Mutational analysis of a minibinder against an outer arm dynein-like protein

The target is an outer arm dynein-like protein from Metakinetoplastina.

Target sequence: MADYEPEGNLEQNSTLSSEGIQEDISNLLRTRLAGEQWNPTKVDGWVEDIVNSILSELAELKKPYKYIVTCMFMQRTGAALSVGFISLWDNTKDGMVHVPFENDSFHCLVTLYFLKND

Starting binder sequence: GSPLYINQRLVLFDPNADPDDPNGRSEYVVDVEVDSDDDDEDDEELFEEAARVLLEIVRRIIEDWRNDLLGLIRVYQATSPDGNIRLSLRV

Co-folded model of the target and the binder:
């Protein structure tokens, strides 16, 4: 907690911080979708913009990972949403974050899987 | 029943792919769109087939990327309040 030892930055830099990524994606969703209502003619553009922004950020990290990014929009029509999670083979190397956004007219769920290269 | 609309993009992204490797790709993109105004049986079969194809593609790519990574992939499951359409991916 209060220990600020300058331990191996290389080790920390090579390991992905899921909390930081989750916050960045959450901010992206809020910014891009603020004030929007469900519009099926715009959803493809929203998906493209959000995914490309995430890929750009992941590429800038320059960490030794492969990624799976999913971005899903679902219109709120009273349907229930249930999301299953993947159990990855090596939990010490791989991880996952879910970043939901919703308003009165739709859900958006971004899921990022990160698979460390070896 | 109630209309169900899902638009989803899945991207497998390797920012470290070697551009000189003919088998290396920096990204694979899979788009899935579901739009059902009716809760009929043909729409449900179409969703299940699309989910099966998506799962097989993702499984093969993951096997290429990391031979020791094999896991259960379950992307999502959505149901109408009327209960007639489900989309799920299972291993």
């Amino acid at each position: 907690m209060a220990d600020y030892e300058p331990e191996g930055n290389l080790e920390q830099n090579s390991t992905l911080s899921s909390e930081g990524i989750q916050e960045d994606i959450s901010n992206l969703l809020r910014t891009r979708l603020a004030g929007e209502q469900w519009n099926p003619t715009k959803v493809d553009g929203w998906v493209e913009d959000i995914v490309n922004s995430i890929l750009s950020e992941l590429a800038e990290l320059k960490k030794p990972y492969k990624y799976i990014v999913t971005c899903m929009f679902m219109q709120r029509t009273g349907a229930a949403l249930s999301v299953g999670f993947i159990s990855l083979w090596d939990n010490t190397k791989d991880g996952m974050v879910h970043v939901p956004f919703e308003n009165d007219s739709f859900h958006c769920l971004v899921t990022l899987y990160f698979l460390k290269n070896d | 029943g109630s209309p169900l609309y899902i638009n989803q993009r899945l991207v497998l992204f390797d920012p470290n792919a070697d551009p000189d490797d003919p088998n290396g790709r920096s990204e694979y993109v899979v788009d899935v769109e579901v739009d059902s105004d009716d809760d009929d049986e043909d729409d449900e079969e179409l969703f299940e087939e699309a989910a099966r194809v998506l799962l097989e593609i993702v499984r093969r790519i993951i096997e290429d990327w990391r031979n020791d990574l094999l896991g259960l992939i379950r992307v999502y499951q959505a149901t109408s309040p009327d209960g007639n359409i489900r989309l799920s991916l299972r291993v």

All structures and binding outcomes here are computed predictions, not measurements.

The first mutant changes binder proline 15 to leucine, arginine 66 to glutamine, leucine 69 to alanine and proline 81 to glutamate, and is predicted to bind more weakly than the starting design, which is kept. No reliable binding mode emerges. Originally, loop residues Pro15 and Leu69 touch target Ala59 and Tyr67, and target Leu115, respectively, while helical Arg66 forms a salt bridge with target Asp94. Disturbing these together may explain the decline.

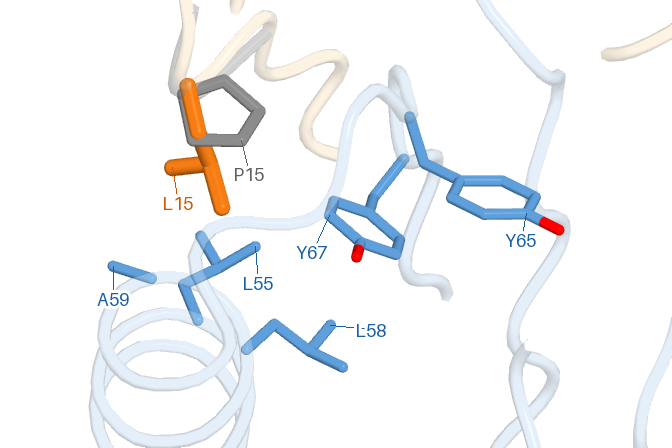
Binder proline 15 to leucine near target Ala59 and Tyr67, with the old side chain gray, the new one orange and target residues blue. The close-ups each come from a single predicted structure, whose polar contacts are dashed; the discussion ignores those that don't recur across predictions.

Mutating tyrosine 5 to glutamate, glutamine 8 to valine, serine 36 to asparagine and leucine 55 to histidine gives much tighter predicted binding, and this becomes the best design so far. The binder shifts on the target. Helix position 55, previously without a steady contact, now meets target Met96 and hydrogen-bonds to target Tyr113, while binder Arg9 gains a salt bridge with target Asp44. Loop position 5 gives up target Trp38 and Gln75, strand position 8 keeps target Met72, and position 36 stays clear. No single mutation can be credited.

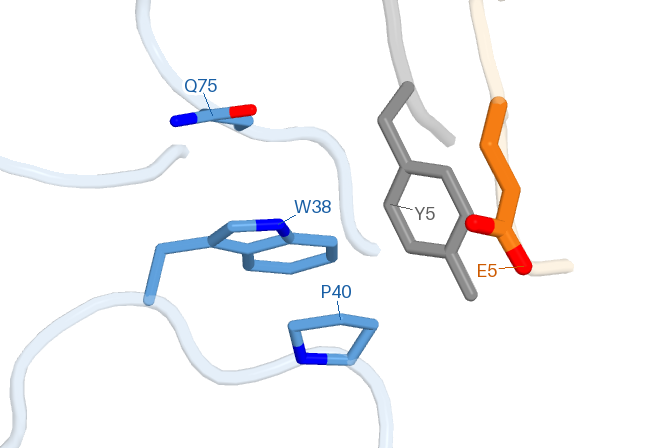
Tyrosine 5 to glutamate, with target Trp38, Pro40 and Gln75.

A mutant with leucine 10 to lysine, phenylalanine 13 to methionine, glutamate 48 to arginine and alanine 51 to glutamine is predicted to bind far more weakly and is discarded. Its placement is uncertain. Previously, strand residue Phe13 rests against target Leu55 and Ala59, and helical Ala51 against target Met72. Losing the ring and crowding a nonpolar site with glutamine are both plausible causes.

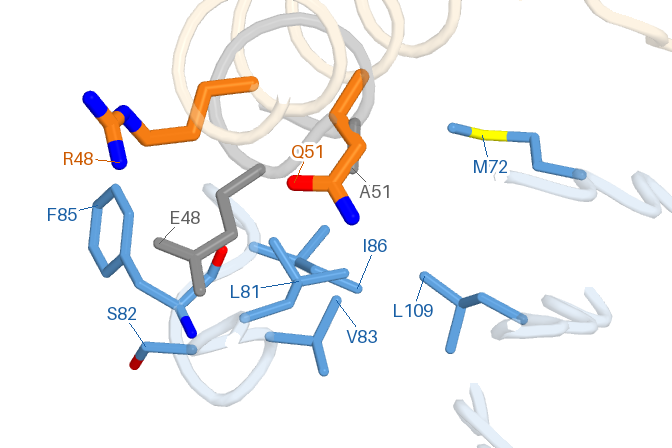
Alanine 51 to glutamine and glutamate 48 to arginine, with target Met72 and Phe85.

Predicted binding is about the same with glutamate 5 to proline, arginine 9 to methionine, phenylalanine 13 to tryptophan and isoleucine 62 to phenylalanine, so the best design so far stands. Trp13 adds side-chain contact with target Leu58 and Tyr67, and helical Phe62 reaches target Trp89 and Phe114, suggesting room for larger rings at both sites. Met9 forfeits the salt bridge with target Asp44, possibly offsetting any gain.

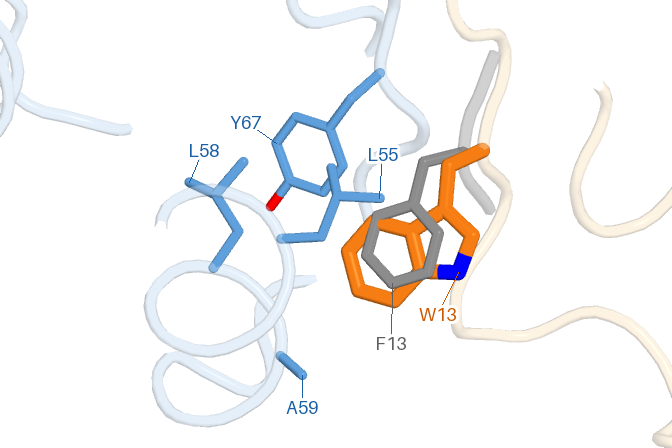
Phenylalanine 13 to tryptophan, with target Leu55, Leu58, Ala59 and Tyr67.

Phenylalanine 13 to aspartate, aspartate 14 to proline, phenylalanine 47 to tryptophan and glutamate 48 to lysine together weaken predicted binding greatly and are dropped. Asp13 keeps its backbone hydrogen bond but leaves target Leu55 and Ala59, a nonpolar patch ill suited to a charge. Pro14 loses target Lys66, and binder Pro15 also detaches. The helical mutations preserve their contacts, which points toward the strand end and its loop.

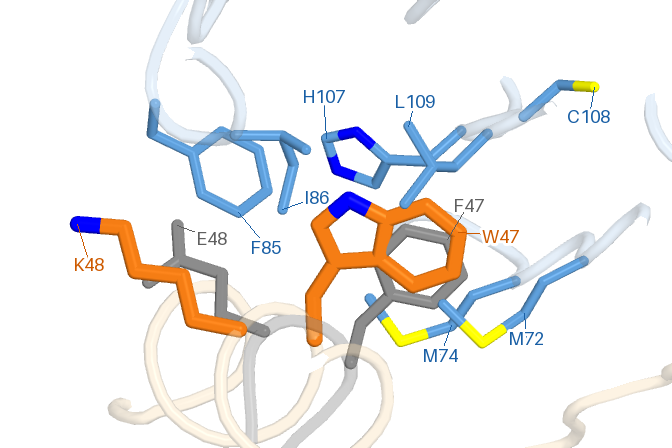
Phenylalanine 47 to tryptophan and glutamate 48 to lysine, with target Met72, Met74 and Phe85.

The combination of leucine 12 to lysine, arginine 25 to tryptophan, phenylalanine 47 to tryptophan and isoleucine 62 to leucine is predicted to bind much more weakly than the best design so far, which remains. On the second strand, Trp25 loses arginine's hydrogen bond to target Asn52 and its contact with target Leu55. Leu62 no longer reaches target Leu115, and binder Asn16 loses its hydrogen bonds. Trp47 touches more of the target, but that evidently does not compensate.

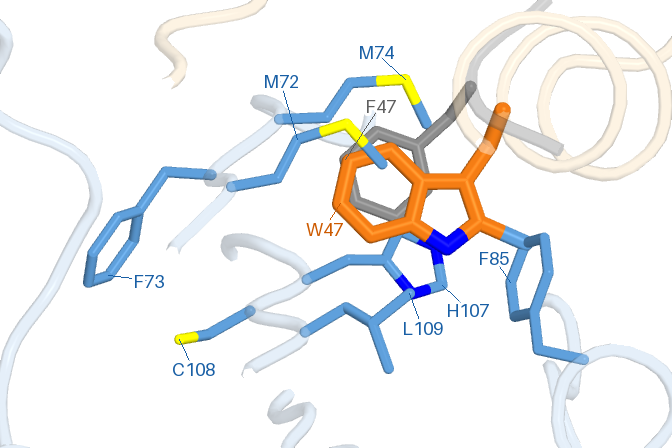
Phenylalanine 47 to tryptophan, with target Met72, Phe85, His107 and Cys108.

Far weaker binding is predicted for leucine 10 to glutamate, glutamate 44 to methionine, phenylalanine 47 to methionine and alanine 51 to threonine, and the mutant is set aside. The complex cannot be modelled with confidence, so the causes are inferred. Methionine cannot replace Glu44's hydrogen bond to target His107, and it may fit poorly where the flat Phe47 ring sits among target Met72, Phe73, Met74 and Leu109.

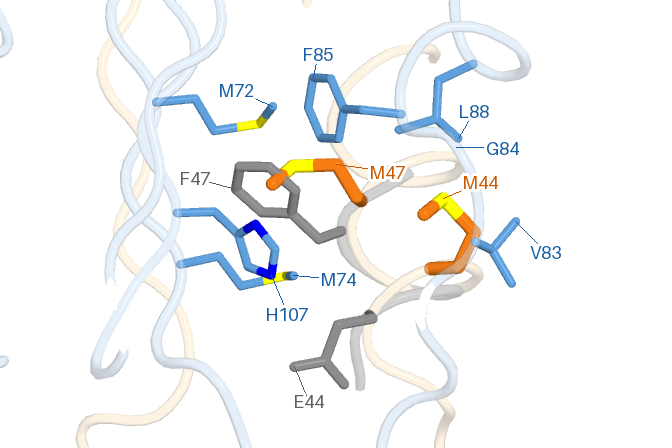
Phenylalanine 47 to methionine and glutamate 44 to methionine, with target Met72, Met74 and His107.

With glutamate 5 to phenylalanine, glutamate 48 to arginine, histidine 55 to glutamine and valine 58 to threonine, predicted binding is essentially unchanged, and nothing is carried forward. Gln55 stays against target Met96 and Tyr113 without the hydrogen bond, so that bond may be dispensable. Helical Thr58, shaped like valine, keeps target Ile68 and Tyr113. Arg48 adds target Trp89, while Phe5 finds no stable partner.

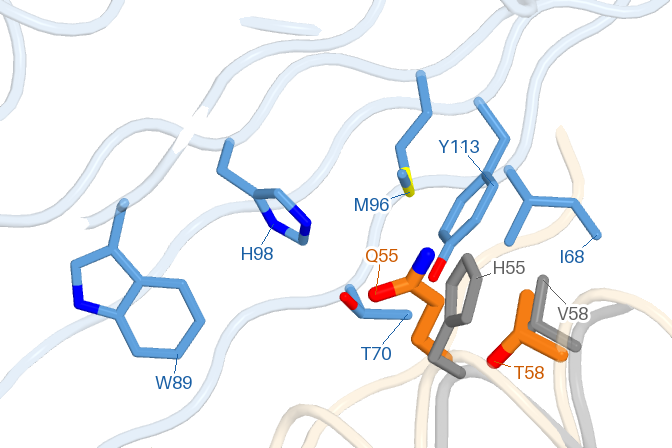
Histidine 55 to glutamine and valine 58 to threonine, with target Ile68, Met96 and Tyr113.

Changing leucine 10 to alanine, leucine 12 to aspartate, arginine 25 to glycine and isoleucine 62 to arginine yields a mutant predicted to bind far more weakly, which is not kept. It has no well-defined position on the target. Leu12 and Ile62 both cover target Ile68 beforehand, so charges there probably disrupt a hydrophobic cluster, while glycine removes the side chain that reaches target Asn52.

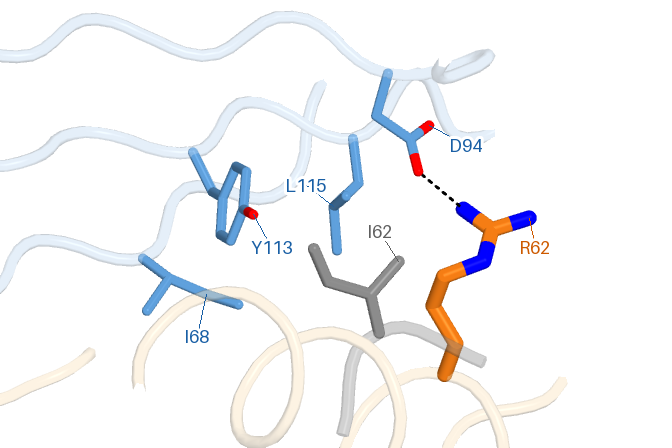
Isoleucine 62 to arginine, with target Ile68, Tyr113 and Leu115.

Proline 15 to tryptophan, histidine 55 to lysine and tryptophan 65 to phenylalanine lead to much weaker predicted binding, leaving the best design so far in place. Trp15 moves from target Ala59 and Tyr67 to the stretch from Lys62 to Tyr65, and binder Asn16 loses its hydrogen bonds there. Lys55 trades target Met96 and Tyr113 for Leu88, and the smaller helical Phe65 loses target Tyr67 and Leu115. Any of these could contribute.

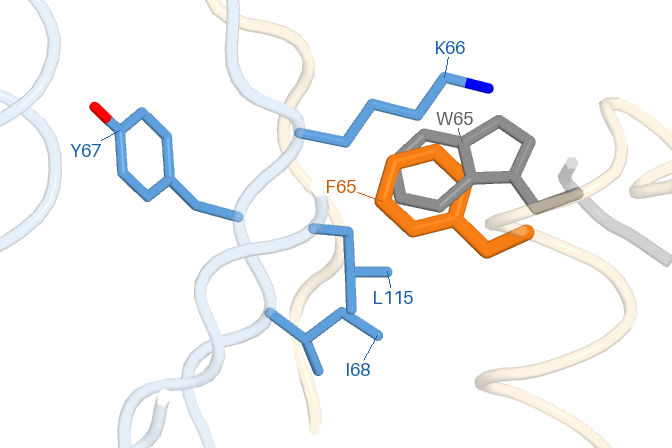
Tryptophan 65 to phenylalanine, with target Lys66, Tyr67, Ile68 and Leu115.

The mutant carrying glutamate 5 to histidine, valine 8 to tyrosine and proline 15 to glycine is also predicted to bind far more weakly and is not retained. His5 recovers target Trp38 and Gln75, and Tyr8 still meets target Met72. Gly15, however, loses target Ala59 and Tyr67, and the binder's Asn16 hydrogen bonds again disappear. Proline's rigid ring may hold this loop in its binding shape.

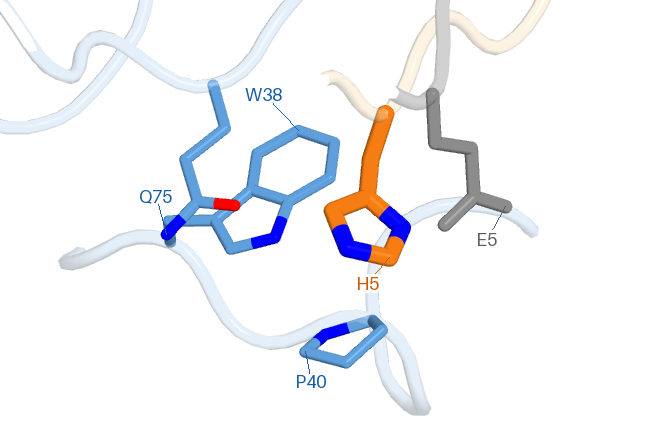
Glutamate 5 to histidine, with target Trp38, Pro40 and Gln75.

Aspartate 43 to glutamate, glutamate 44 to aspartate and arginine 52 to glutamine, all in the helix, produce a mutant predicted to bind more tightly, the new best design so far. The longer Glu43 leaves target Met74 for Arg76 and hydrogen-bonds to both the backbone and side chain of target Thr77. The shorter Asp44 keeps its bond to target His107, adding one to Ser82 and a salt bridge with Arg76. Gln52 only grazes target Leu88, so the richer polar network is the likelier explanation.

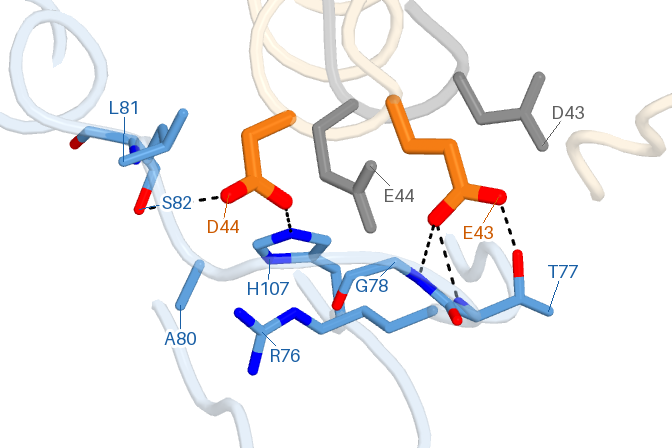
Glutamate 44 to aspartate and aspartate 43 to glutamate, with target Arg76, Thr77, Ser82 and His107.

Predicted binding weakens with valine 8 to methionine, glutamate 43 to aspartate, glutamate 48 to leucine and isoleucine 62 to alanine, so these are abandoned. Ala62 is apparently too short to reach target Ile68 and Tyr113, and Asp43 keeps its bonds to target Thr77 but loses Arg76. Met8 and Leu48 retain their predecessors' partners.

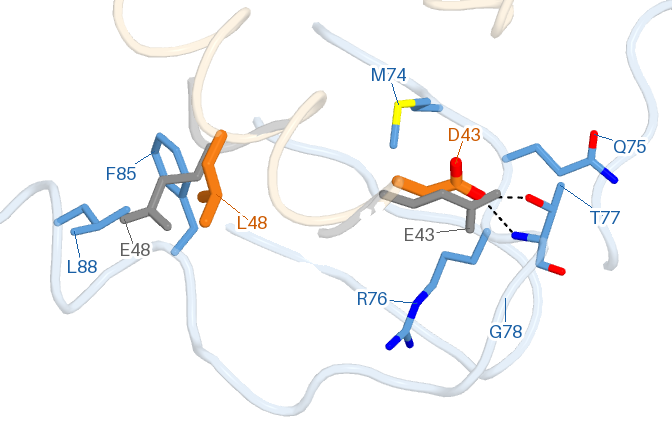
Glutamate 43 to aspartate and glutamate 48 to leucine, with target Arg76, Thr77, Phe85 and Leu88.

A mutant combining phenylalanine 47 to leucine, histidine 55 to asparagine, valine 58 to alanine and isoleucine 62 to leucine is predicted to bind much more weakly and is discarded. Each position loses contact with the target: Leu47 with Phe73, Cys108 and Leu109, Asn55 with Met96, Ala58 with Ile68, and Leu62 with Tyr113. Binder Asp44 also loses its salt bridge, suggesting a looser fit along the whole helix.

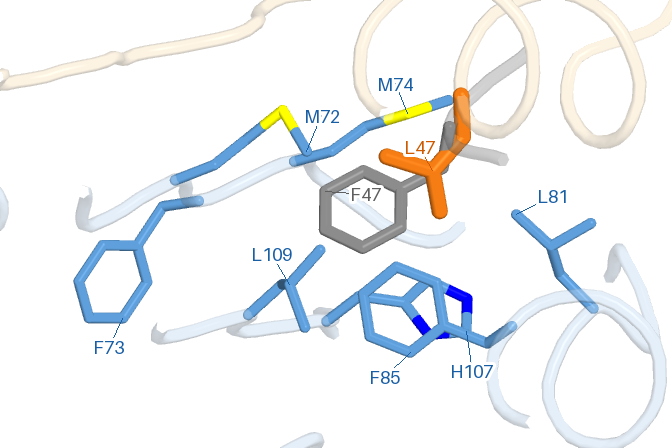
Phenylalanine 47 to leucine, with target Met72, Phe73, Phe85 and Leu109.

Asparagine 7 to isoleucine, arginine 9 to methionine and glutamate 48 to aspartate give weaker predicted binding, and the best design so far is unchanged. Strand residue Ile7 gains target Trp38, but Met9 lacks the salt bridge with target Asp44, Asp48 falls short of target Leu88, and binder Leu10 slips from target Ile68 and Thr70. Met9 is tolerated in an earlier mutant, so the salt bridge alone may not explain this.

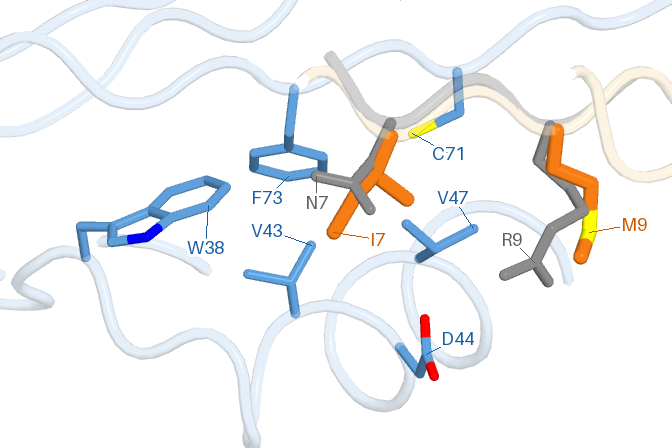
Asparagine 7 to isoleucine and arginine 9 to methionine, with target Trp38, Val43 and Asp44.

With leucine 12 to phenylalanine, phenylalanine 47 to alanine and histidine 55 to arginine, the binder is predicted to bind far more weakly, and the mutations are dropped. Ala47 touches only target Leu81 and Phe85, probably leaving the ring's pocket empty. Arg55, like lysine before it, leaves target Met96 and Tyr113, here for Trp89. Phe12's firmer contact with target Ile68 does not make up the difference.

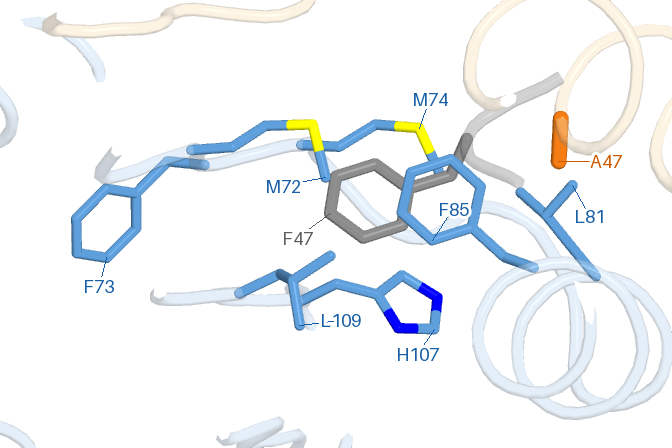
Phenylalanine 47 to alanine, with target Met72, Met74, Leu81 and Phe85.

Weaker binding is predicted for phenylalanine 13 to leucine, aspartate 14 to glutamate, asparagine 16 to phenylalanine and phenylalanine 47 to methionine, which are not carried forward. Leu13 misses target Leu58 and Ala59, and Glu14 only brushes target Lys66. Phe16 cannot make asparagine's hydrogen bonds to the backbone of target Lys63 and Tyr65. Met47 loses target Phe73, Cys108 and Leu109, again suggesting a preference for the ring.

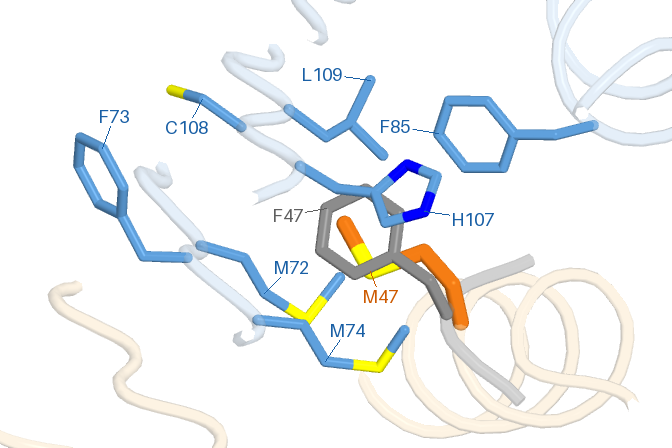
Phenylalanine 47 to methionine, with target Met72, Phe73, Cys108 and Leu109.

Mutating glutamate 43 to glutamine, phenylalanine 47 to tyrosine and histidine 55 to phenylalanine yields a design predicted to bind more weakly, and it is not adopted. Tyr47 hydrogen-bonds to the backbone of target Leu109 but loses target Phe73 and Cys108. Neutral Gln43 leaves target Arg76, whose salt bridge with binder Asp44 also breaks, a possible cause. Phe55 keeps target Met96 and Tyr113 without the hydrogen bond.

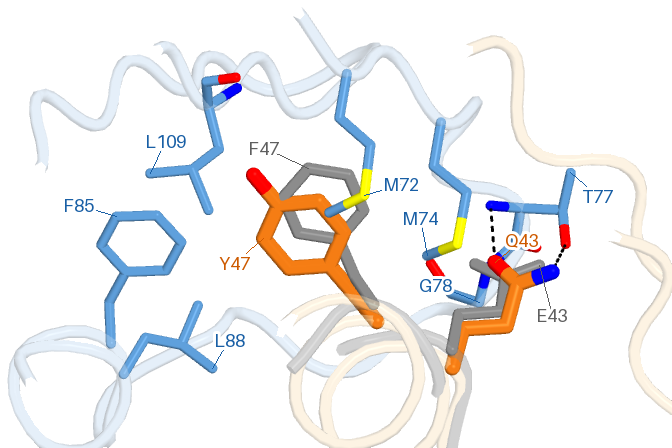
Phenylalanine 47 to tyrosine and glutamate 43 to glutamine, with target Thr77, Phe85 and Leu109.

The best design overall carries tyrosine 5 to glutamate, glutamine 8 to valine, serine 36 to asparagine, aspartate 43 to glutamate, glutamate 44 to aspartate, arginine 52 to glutamine and leucine 55 to histidine. It is predicted to bind far more tightly than the starting design, with a confidently modelled interface.

Final binder sequence: GSPLEINVRLVLFDPNADPDDPNGRSEYVVDVEVDNDDDDEDEDELFEEAAQVLHEIVRRIIEDWRNDLLGLIRVYQATSPDGNIRLSLRV

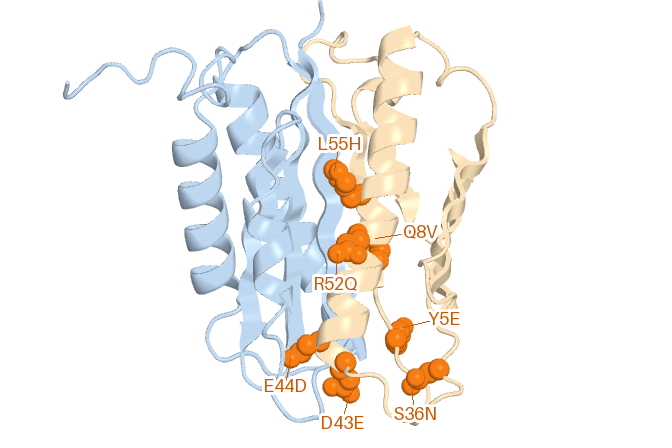
The final complex, with the target pale blue, the binder pale orange and side chains that differ from the start as orange spheres.

Because mutations come in groups, individual preferences remain inferences. The predictions favor a binder strand whose positions 7, 9, 11 and 13 pair by backbone hydrogen bonds with target Phe73, Cys71, Val69 and Tyr67. They favor an aromatic residue at binder position 13 against target Leu55, Leu58 and Ala59, followed by Pro15 and Asn16 to secure the loop, with Arg25 reaching target Asn52.

On the binder helix, the predictions favor Glu43 and Asp44 beside target Arg76, Thr77, Ser82 and His107, and phenylalanine at 47 in the pocket around target Met72 and Leu109. Position 55 suits histidine or glutamine against target Met96 and Tyr113. A valine-sized residue at 58, isoleucine or phenylalanine at 62 and tryptophan at 65 cover the target's Ile68, Tyr113 and Leu115 surface. The predictions disfavor charges at binder positions 10, 12, 13 and 62, long basic side chains at 55, replacement of Pro15 or Phe47, and smaller side chains along the helix's hydrophobic face.